The target was 6-phosphofructokinase.

Target sequence: MPNKIKKIGVFTSGGDSPGMNAAIRSVVRSCAYYNIECIGIYRGYEGLMEGDFESMDARSVKGIINKGGTILKSARSTEFRTKEGRQKAYDQLNKAGIDALVAIGGDGTFTGALVFNEEFGFPVMVFQELSIMILLERLIH

Starting minibinder sequence: MIIPARVRGYKIYLIIDEDEDEDSEDEEARRLLARFLNVFKKAVEHALSGDSDDDEEFFEELARQ

Predicted complex (target, then binder):
Amino acid sequence: MPNKIKKIGVFTSGGDSPGMNAAIRSVVRSCAYYNIECIGIYRGYEGLMEGDFESMDARSVKGIINKGGTILKSARSTEFRTKEGRQKAYDQLNKAGIDALVAIGGDGTFTGALVFNEEFGFPVMVFQELSIMILLERLIH
Amino acid sequence: MIIPARVRGYKIYLIIDEDEDEDSEDEEARRLLARFLNVFKKAVEHALSGDSDDDEEFFEELARQ
């Protein structure tokens, strides 16, 4: 039976945070579990619009959890705020046959994902780290 | 439609379109993405709890749940 989800793209966007490499590794391993091809997207929404893609597997994410930063890099994009930029991203996804995205980042990344899904119906999963103050509040209460 | 999940100090949101699919193939894609969300949540927990590069051990742990 053909699976409509055959390729999933993953990127990190916004500022670096401690959980980004762990999230990337988790996406790759989840894709492997379902025999879905995982495509790394460099530099967030910028690389998405440019088609800066690399296929990833378990070897690509071996031993990365304790590294600083994000192995996929990150960049802000003013162009993605425009419909023209989002159309470029959609065209790149279709050209590469990517069926869904995992976006790792904060509120700006989430907002971009909402608009993108509203415009194109493209499935997006957002992984968002809570602020350190929210985590401290949970430990106290 | 937004399907939320949480793991440790992180939030996960699956953002999917409700209205495009009346066919079984598209509904299967949504169900696969929902299952993927659950596996991803478990993979994050594994990564934060003393991660291992042994993929087979990881997959065996997933199969127990």

All structures and binding outcomes described here were predicted by a computer model rather than measured.

## Mutant 1: K11I + F40M

K11I + F40M was a far poorer predicted binder than the starting design, the first incumbent. In the binder's second strand, Ile11 kept the lysine's backbone hydrogen bond to target Gln128 and its contact with Leu130. In the binder's first helix, Phe40 had rested against target Ser26, Val27, Met125 and Phe127; methionine reached Val102 but lost Met125. A flexible chain may fill this largely nonpolar site less well than a ring, although neither mutation was tested alone.

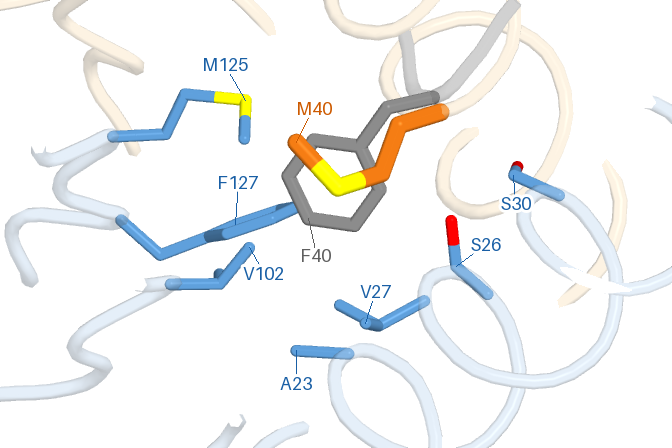
F40M is shown near target Ser26, Val27, Met125 and Phe127, with the old side chain gray, the new one orange and target residues blue. The close-ups each come from a single predicted structure, whose polar contacts are dashed; the description keeps to bonds found in a majority of the models.

## Mutant 2: A29E + F40V

With A29E + F40V, predicted affinity decreased sharply. Both mutations lay in the first helix, where Ala29 had touched target Lys4 and Ile5, and neither new residue could be placed reliably. Valine probably left much of the phenylalanine's space empty, but the larger, charged glutamate may also have contributed.

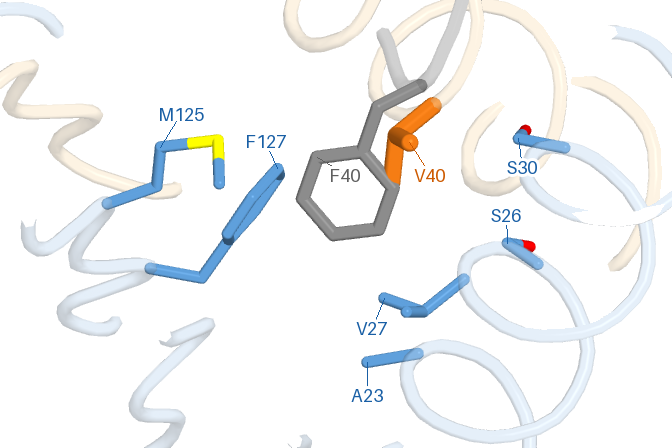
F40V is shown among target Ser26, Val27, Met125 and Phe127.

## Mutant 3: I12L + E28L + F36K

The calculation strongly disfavored I12L + E28L + F36K and gave no trustworthy arrangement for the complex. In the incumbent, binder Ile12 touched target Met125 and Phe127, while binder Glu28 had no consistent partner. Binder Phe36 nestled among target Ile8, Ser30, Cys31, Tyr34 and Met125. Burying a lysine's charge there was the likeliest cost, though it was not isolated.

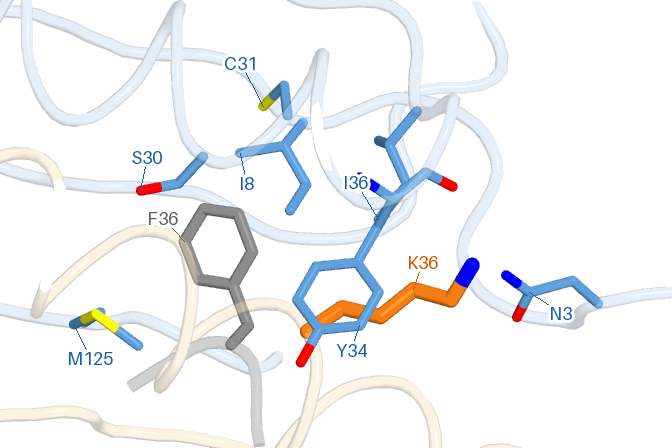
F36K, overlaid on the incumbent's pose, is shown with target Ile8, Cys31, Tyr34 and Met125.

## Mutant 4: G9R + F36Y

G9R + F36Y made a much poorer predicted binder. Arg9, in a binder loop, preserved the backbone hydrogen bond to target Leu130. Binder Tyr36, however, left the phenylalanine's pocket for target Ile5 and Ile36, and the binder shifted on the target. Together with the lysine result, this suggested a pocket unsuited to polar groups, even a single hydroxyl.

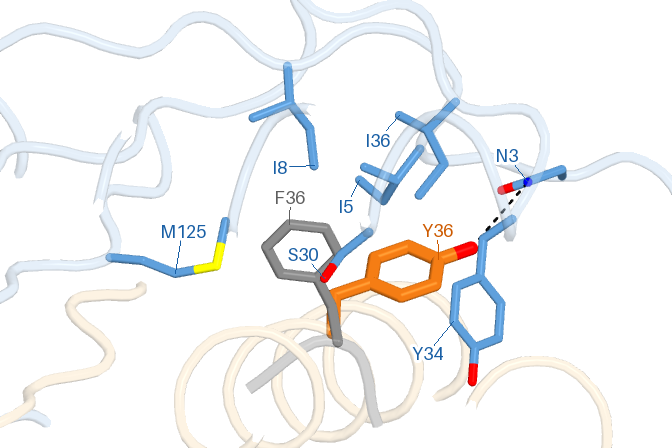
F36Y is shown beside target Ile5, Ile8, Tyr34 and Ile36.

## Mutant 5: Y10V + I15Y

Predicted affinity decreased greatly for Y10V + I15Y. In the binder's strand, Tyr10 had lain against target Phe127 and Glu129, and Ile15 against target Phe110, Ala113, Leu114 and Asn117. The mutant's placement was too uncertain to interpret. Shrinking one side chain may have removed useful surface, while enlarging the other may have crowded the target helix.

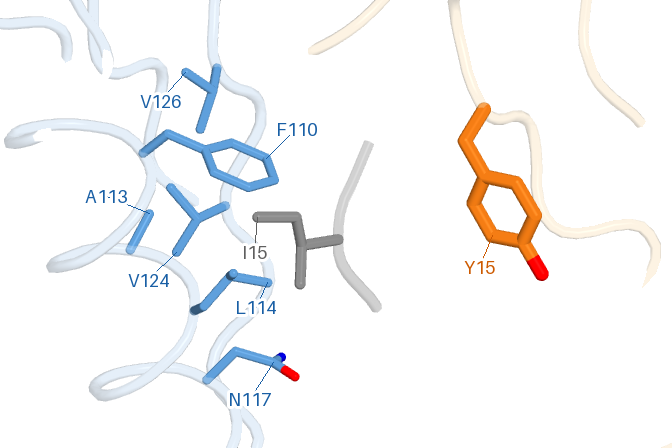
I15Y, overlaid on the incumbent's pose, is shown with target Phe110, Ala113, Leu114 and Asn117.

## Mutant 6: L33Y + V44Y

L33Y + V44Y was heavily disfavored by the calculation. From the binder's first helix, Leu33 had contacted target Ile5 and Pro123, and Val44 had contacted target Phe127. Neither tyrosine could be located with confidence. Bulky rings on this face could plausibly have kept the helix from seating.

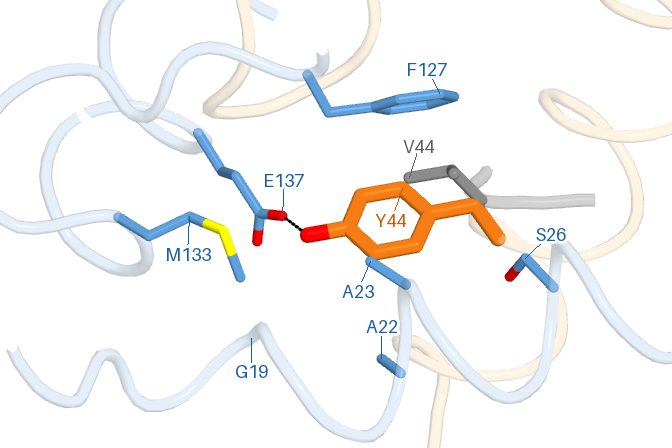
V44Y is shown near target Ala22, Ala23, Ser26 and Phe127.

## Mutant 7: K11V + I16L + A43G

K11V + I16L + A43G left predicted affinity about unchanged, so the starting design remained the incumbent. Binder Val11 added side-chain contact with target Gln128 to its backbone hydrogen bond. Binder Leu16 and Gly43 only grazed target Pro123 and Ser26, respectively, where their predecessors had sat closely. Small gains and losses may have cancelled.

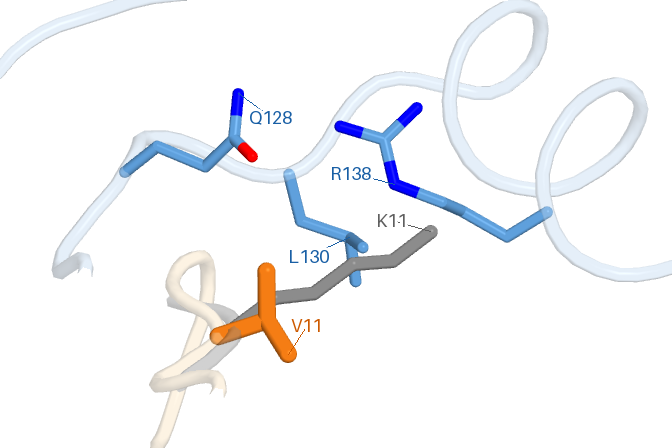
K11V is shown with target Gln128, Leu130 and Arg138.

## Mutant 8: D17Y + L33F

D17Y + L33F gave a far poorer predicted binder, with no dependable binding geometry. Binder Asp17 had touched target Gly121 from the loop after the strand. Both aromatic replacements of binder Leu33 had now accompanied large losses, hinting at limited room beside target Ile5 and Pro123, though each came with another mutation.

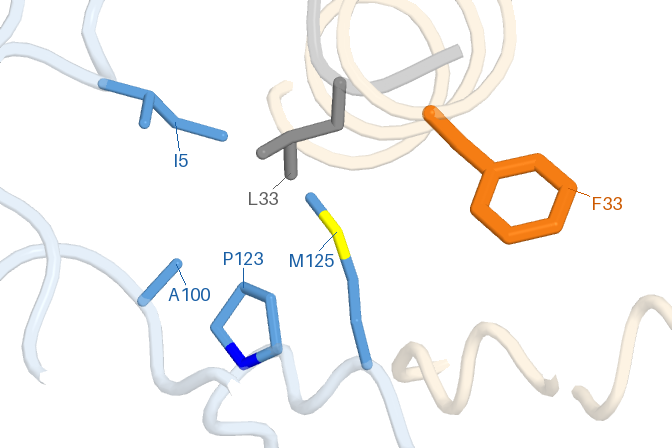
L33F is shown among target Ile5, Ala100, Pro123 and Met125.

## Mutant 9: K11V + D53E

Predicted affinity increased with K11V + D53E, which became the incumbent. Binder Val11 again added contact with target Gln128, and its branched side chain generally suits a strand. In the loop between the binder's helices, Glu53 kept the salt bridge to target Arg25 but lost the aspartate's contact with Lys62. Binder Phe40 gained target Val102, while contact with Met125 thinned. These mixed changes did not reveal which mutation mattered.

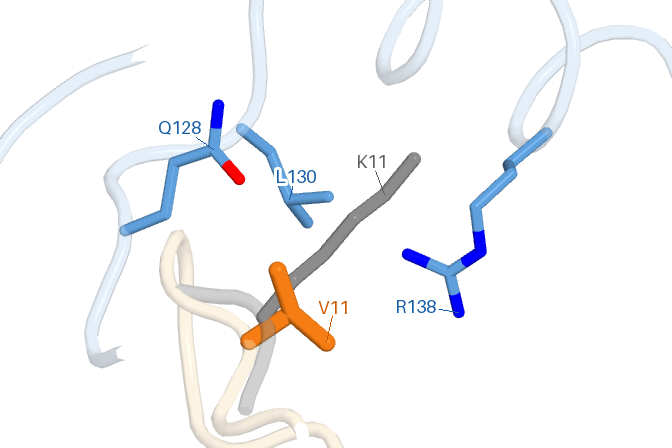
K11V is shown alongside target Gln128 and Leu130.

## Mutant 10: G9P + D17Y + F58A

G9P + D17Y + F58A was a poorer predicted binder than the new incumbent. Binder Pro9 and Tyr17 maintained the contacts with target Leu130 and Gly121. In the second helix, Ala58 no longer reached target Arg29, and binder Phe59 and Leu62 came away from target Tyr33. Removing the ring may have let that helix slip.

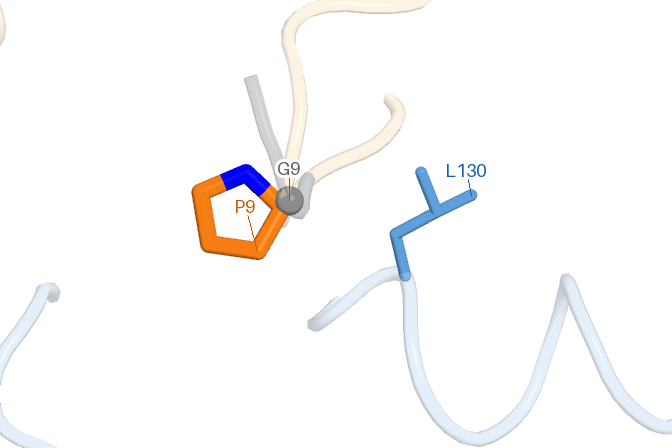
G9P is shown next to target Leu130.

## Mutant 11: V44Y + F59K

For V44Y + F59K, predicted affinity decreased steeply. Binder Tyr44 kept the valine's contacts and added target Ala22 and Ala23, whereas binder Lys59 lost the phenylalanine's hold on target Ala32 and Tyr33. That lost nonpolar contact was a plausible cause, but V44Y had now appeared in two strongly disfavored mutants and could not be cleared.

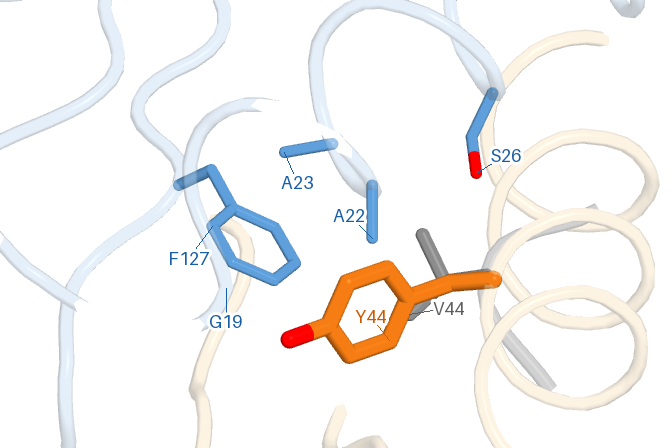
V44Y is shown with target Ala22, Ala23, Ser26 and Phe127.

## Mutant 12: Y13H + L14Y

The calculation disfavored Y13H + L14Y by a wide margin. In the binder's strand, His13 retained target Phe110 and gained a hydrogen bond to Gln128, and binder Tyr14 still touched target Met125. Farther away, binder Glu53 lost its salt bridge to target Arg25. The local contacts did not explain so large a decline.

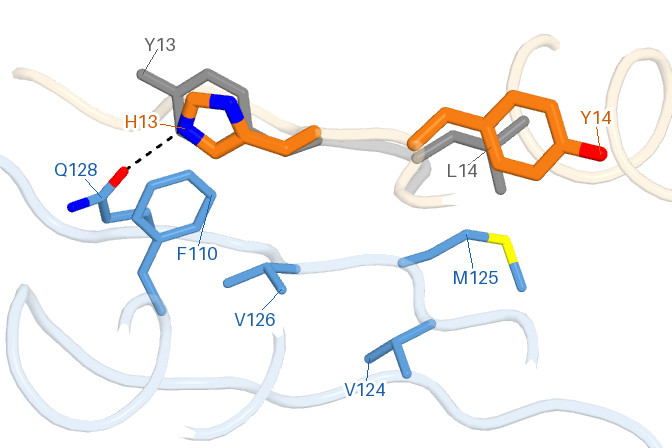
Y13H + L14Y is shown against target Phe110, Met125, Val126 and Gln128.

## Mutant 13: I16L + L32F + E53D

I16L + L32F + E53D was neither favored nor disfavored by the calculation and was not kept. Binder Phe32 added target Asn3 and Ile36 to the leucine's partners, Ile5 and Tyr34. Binder Leu16 again only brushed target Pro123, and binder Asp53 traded its salt bridge for a hydrogen bond to the backbone of target Gly63. The ring's wider reach may have offset those losses.

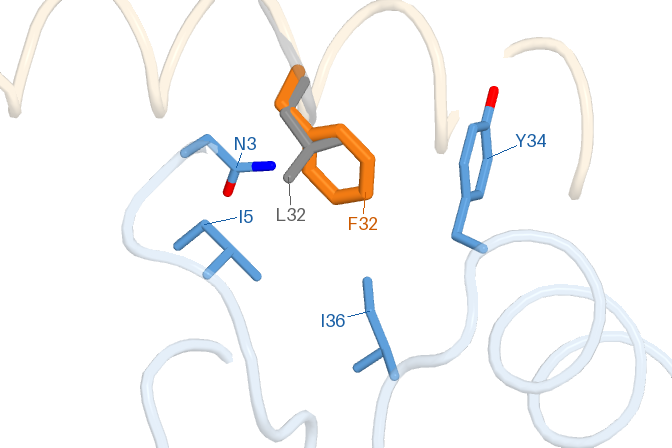
L32F is shown among target Asn3, Ile5, Tyr34 and Ile36.

## Mutant 14: V11M + I16M

Predicted affinity held roughly steady with V11M + I16M, and the incumbent stayed. Binder Met11 lost side-chain contact with target Gln128 but kept the backbone bond and still touched Leu130. Binder Met16 remained against target Pro123. Both strand positions appeared to tolerate a longer nonpolar chain.

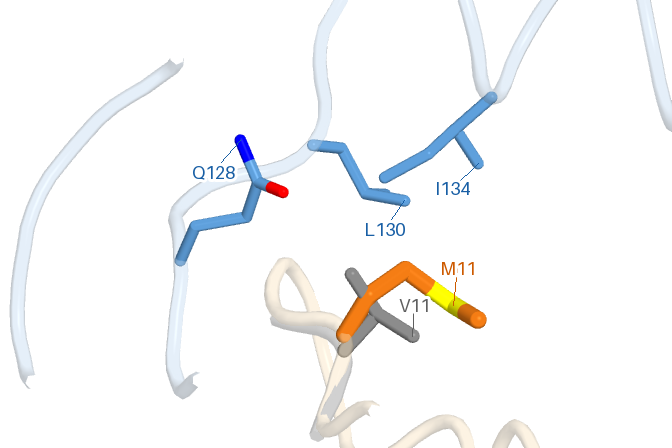
V11M is shown near target Gln128, Leu130 and Ile134.

## Mutant 15: Y10K + R35H

Y10K + R35H yielded a poorer predicted binder. Binder Lys10 formed a salt bridge with target Glu129, but lost the tyrosine's hydrogen bond to the backbone of target Pro18 and its contact with Gln128. Binder His35 preserved a backbone hydrogen bond to target Tyr34. The new charge pair probably did not repay the loss of the ring and hydroxyl.

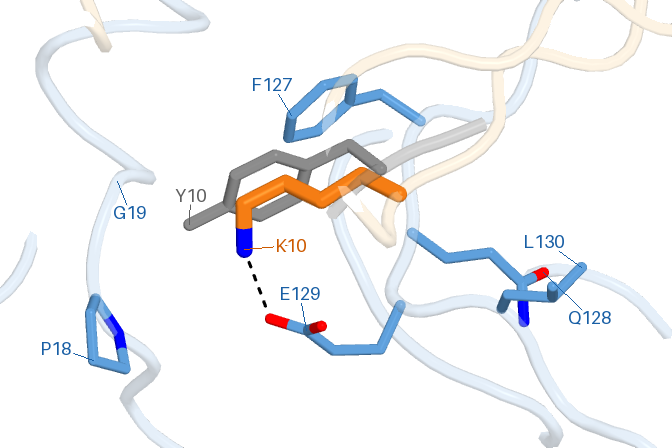
Y10K is shown with target Pro18, Phe127, Gln128 and Glu129.

## Mutant 16: Y13E + L32Q + R35M

Y13E + L32Q + R35M was about as good a predicted binder as the incumbent, which was retained. Binder Glu13 kept target Phe110 and formed a salt bridge with Arg138. Binder Gln32 lost target Tyr34 but hydrogen-bonded to the backbone of Ile5, while binder Met35 maintained its backbone bond. The polar replacements may have been tolerated because each found a partner.

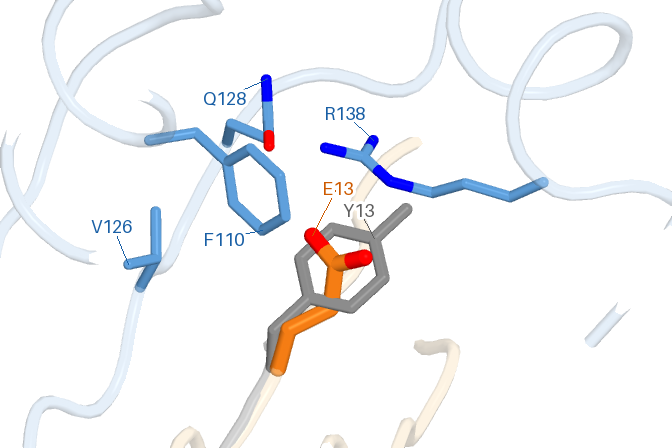
Y13E is shown beside target Phe110, Val126 and Arg138.

## Mutant 17: Y13A + D17P + L62I

The calculation favored Y13A + D17P + L62I, making it the incumbent. Binder Ala13 gave up target Phe110 but kept its backbone bond to Val126. Binder Pro17 and Ile62 preserved contacts with target Gly121 and Tyr33. Meanwhile, binder Ile12, Leu37 and Phe40 regained target Met125. A smaller side chain or a stiffer loop may have helped the core settle, but no mutation was isolated.

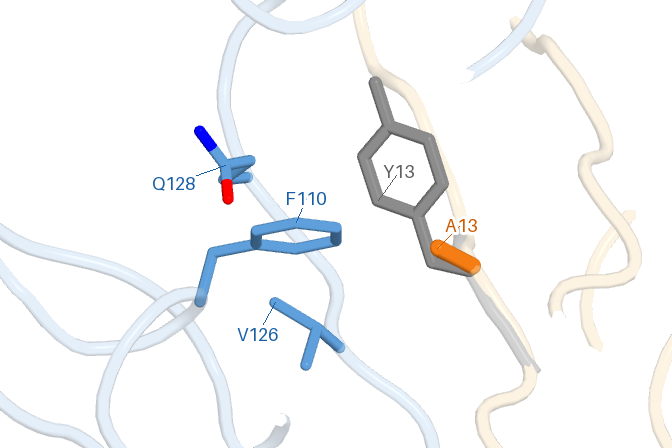
Y13A is shown with target Phe110, Val126 and Gln128.

## The resulting design

The best design carried K11V + Y13A + D17P + D53E + L62I, from mutants 9 and 17. It was a far better predicted binder than the start, with a confidently modelled interface.

Final sequence: MIIPARVRGYVIALIIPEDEDEDSEDEEARRLLARFLNVFKKAVEHALSGDSEDDEEFFEEIARQ

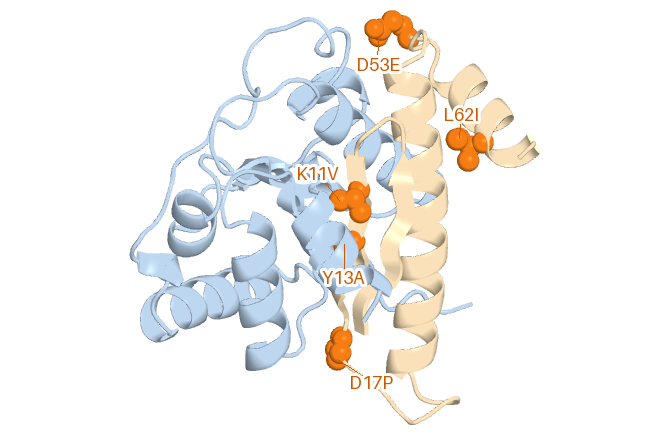
The final complex is shown with the target pale blue, the binder pale orange and side chains that differ from the start as orange spheres.

## What the predictions favored

The predictions favored a binder strand paired with target Val124 through Leu130 by backbone hydrogen bonds from binder positions 9, 11, 13 and 15. Side chains at 11 and 13 could vary, with valine and alanine in the best design. Binder Tyr10, Ile12, Leu14 and Ile15 were best left in place.

Beside the strand, the favored designs kept a nonpolar helix face, with binder Phe36 and Phe40 in the core around target Met125 and Phe127, flanked by the aliphatic binder residues Leu33 and Val44. Acidic binder residues Asp51, Glu53 and Asp55 paired with target Arg25 and Arg29, while binder Phe58, Phe59 and Ile62 covered target Arg29, Ala32 and Tyr33.

Because mutations always came in groups, advice on single positions remains an inference. The predictions argued against replacing any of those four binder phenylalanines with smaller, more flexible or more polar residues, and against introducing aromatic rings at binder positions 14, 15, 33 or 44.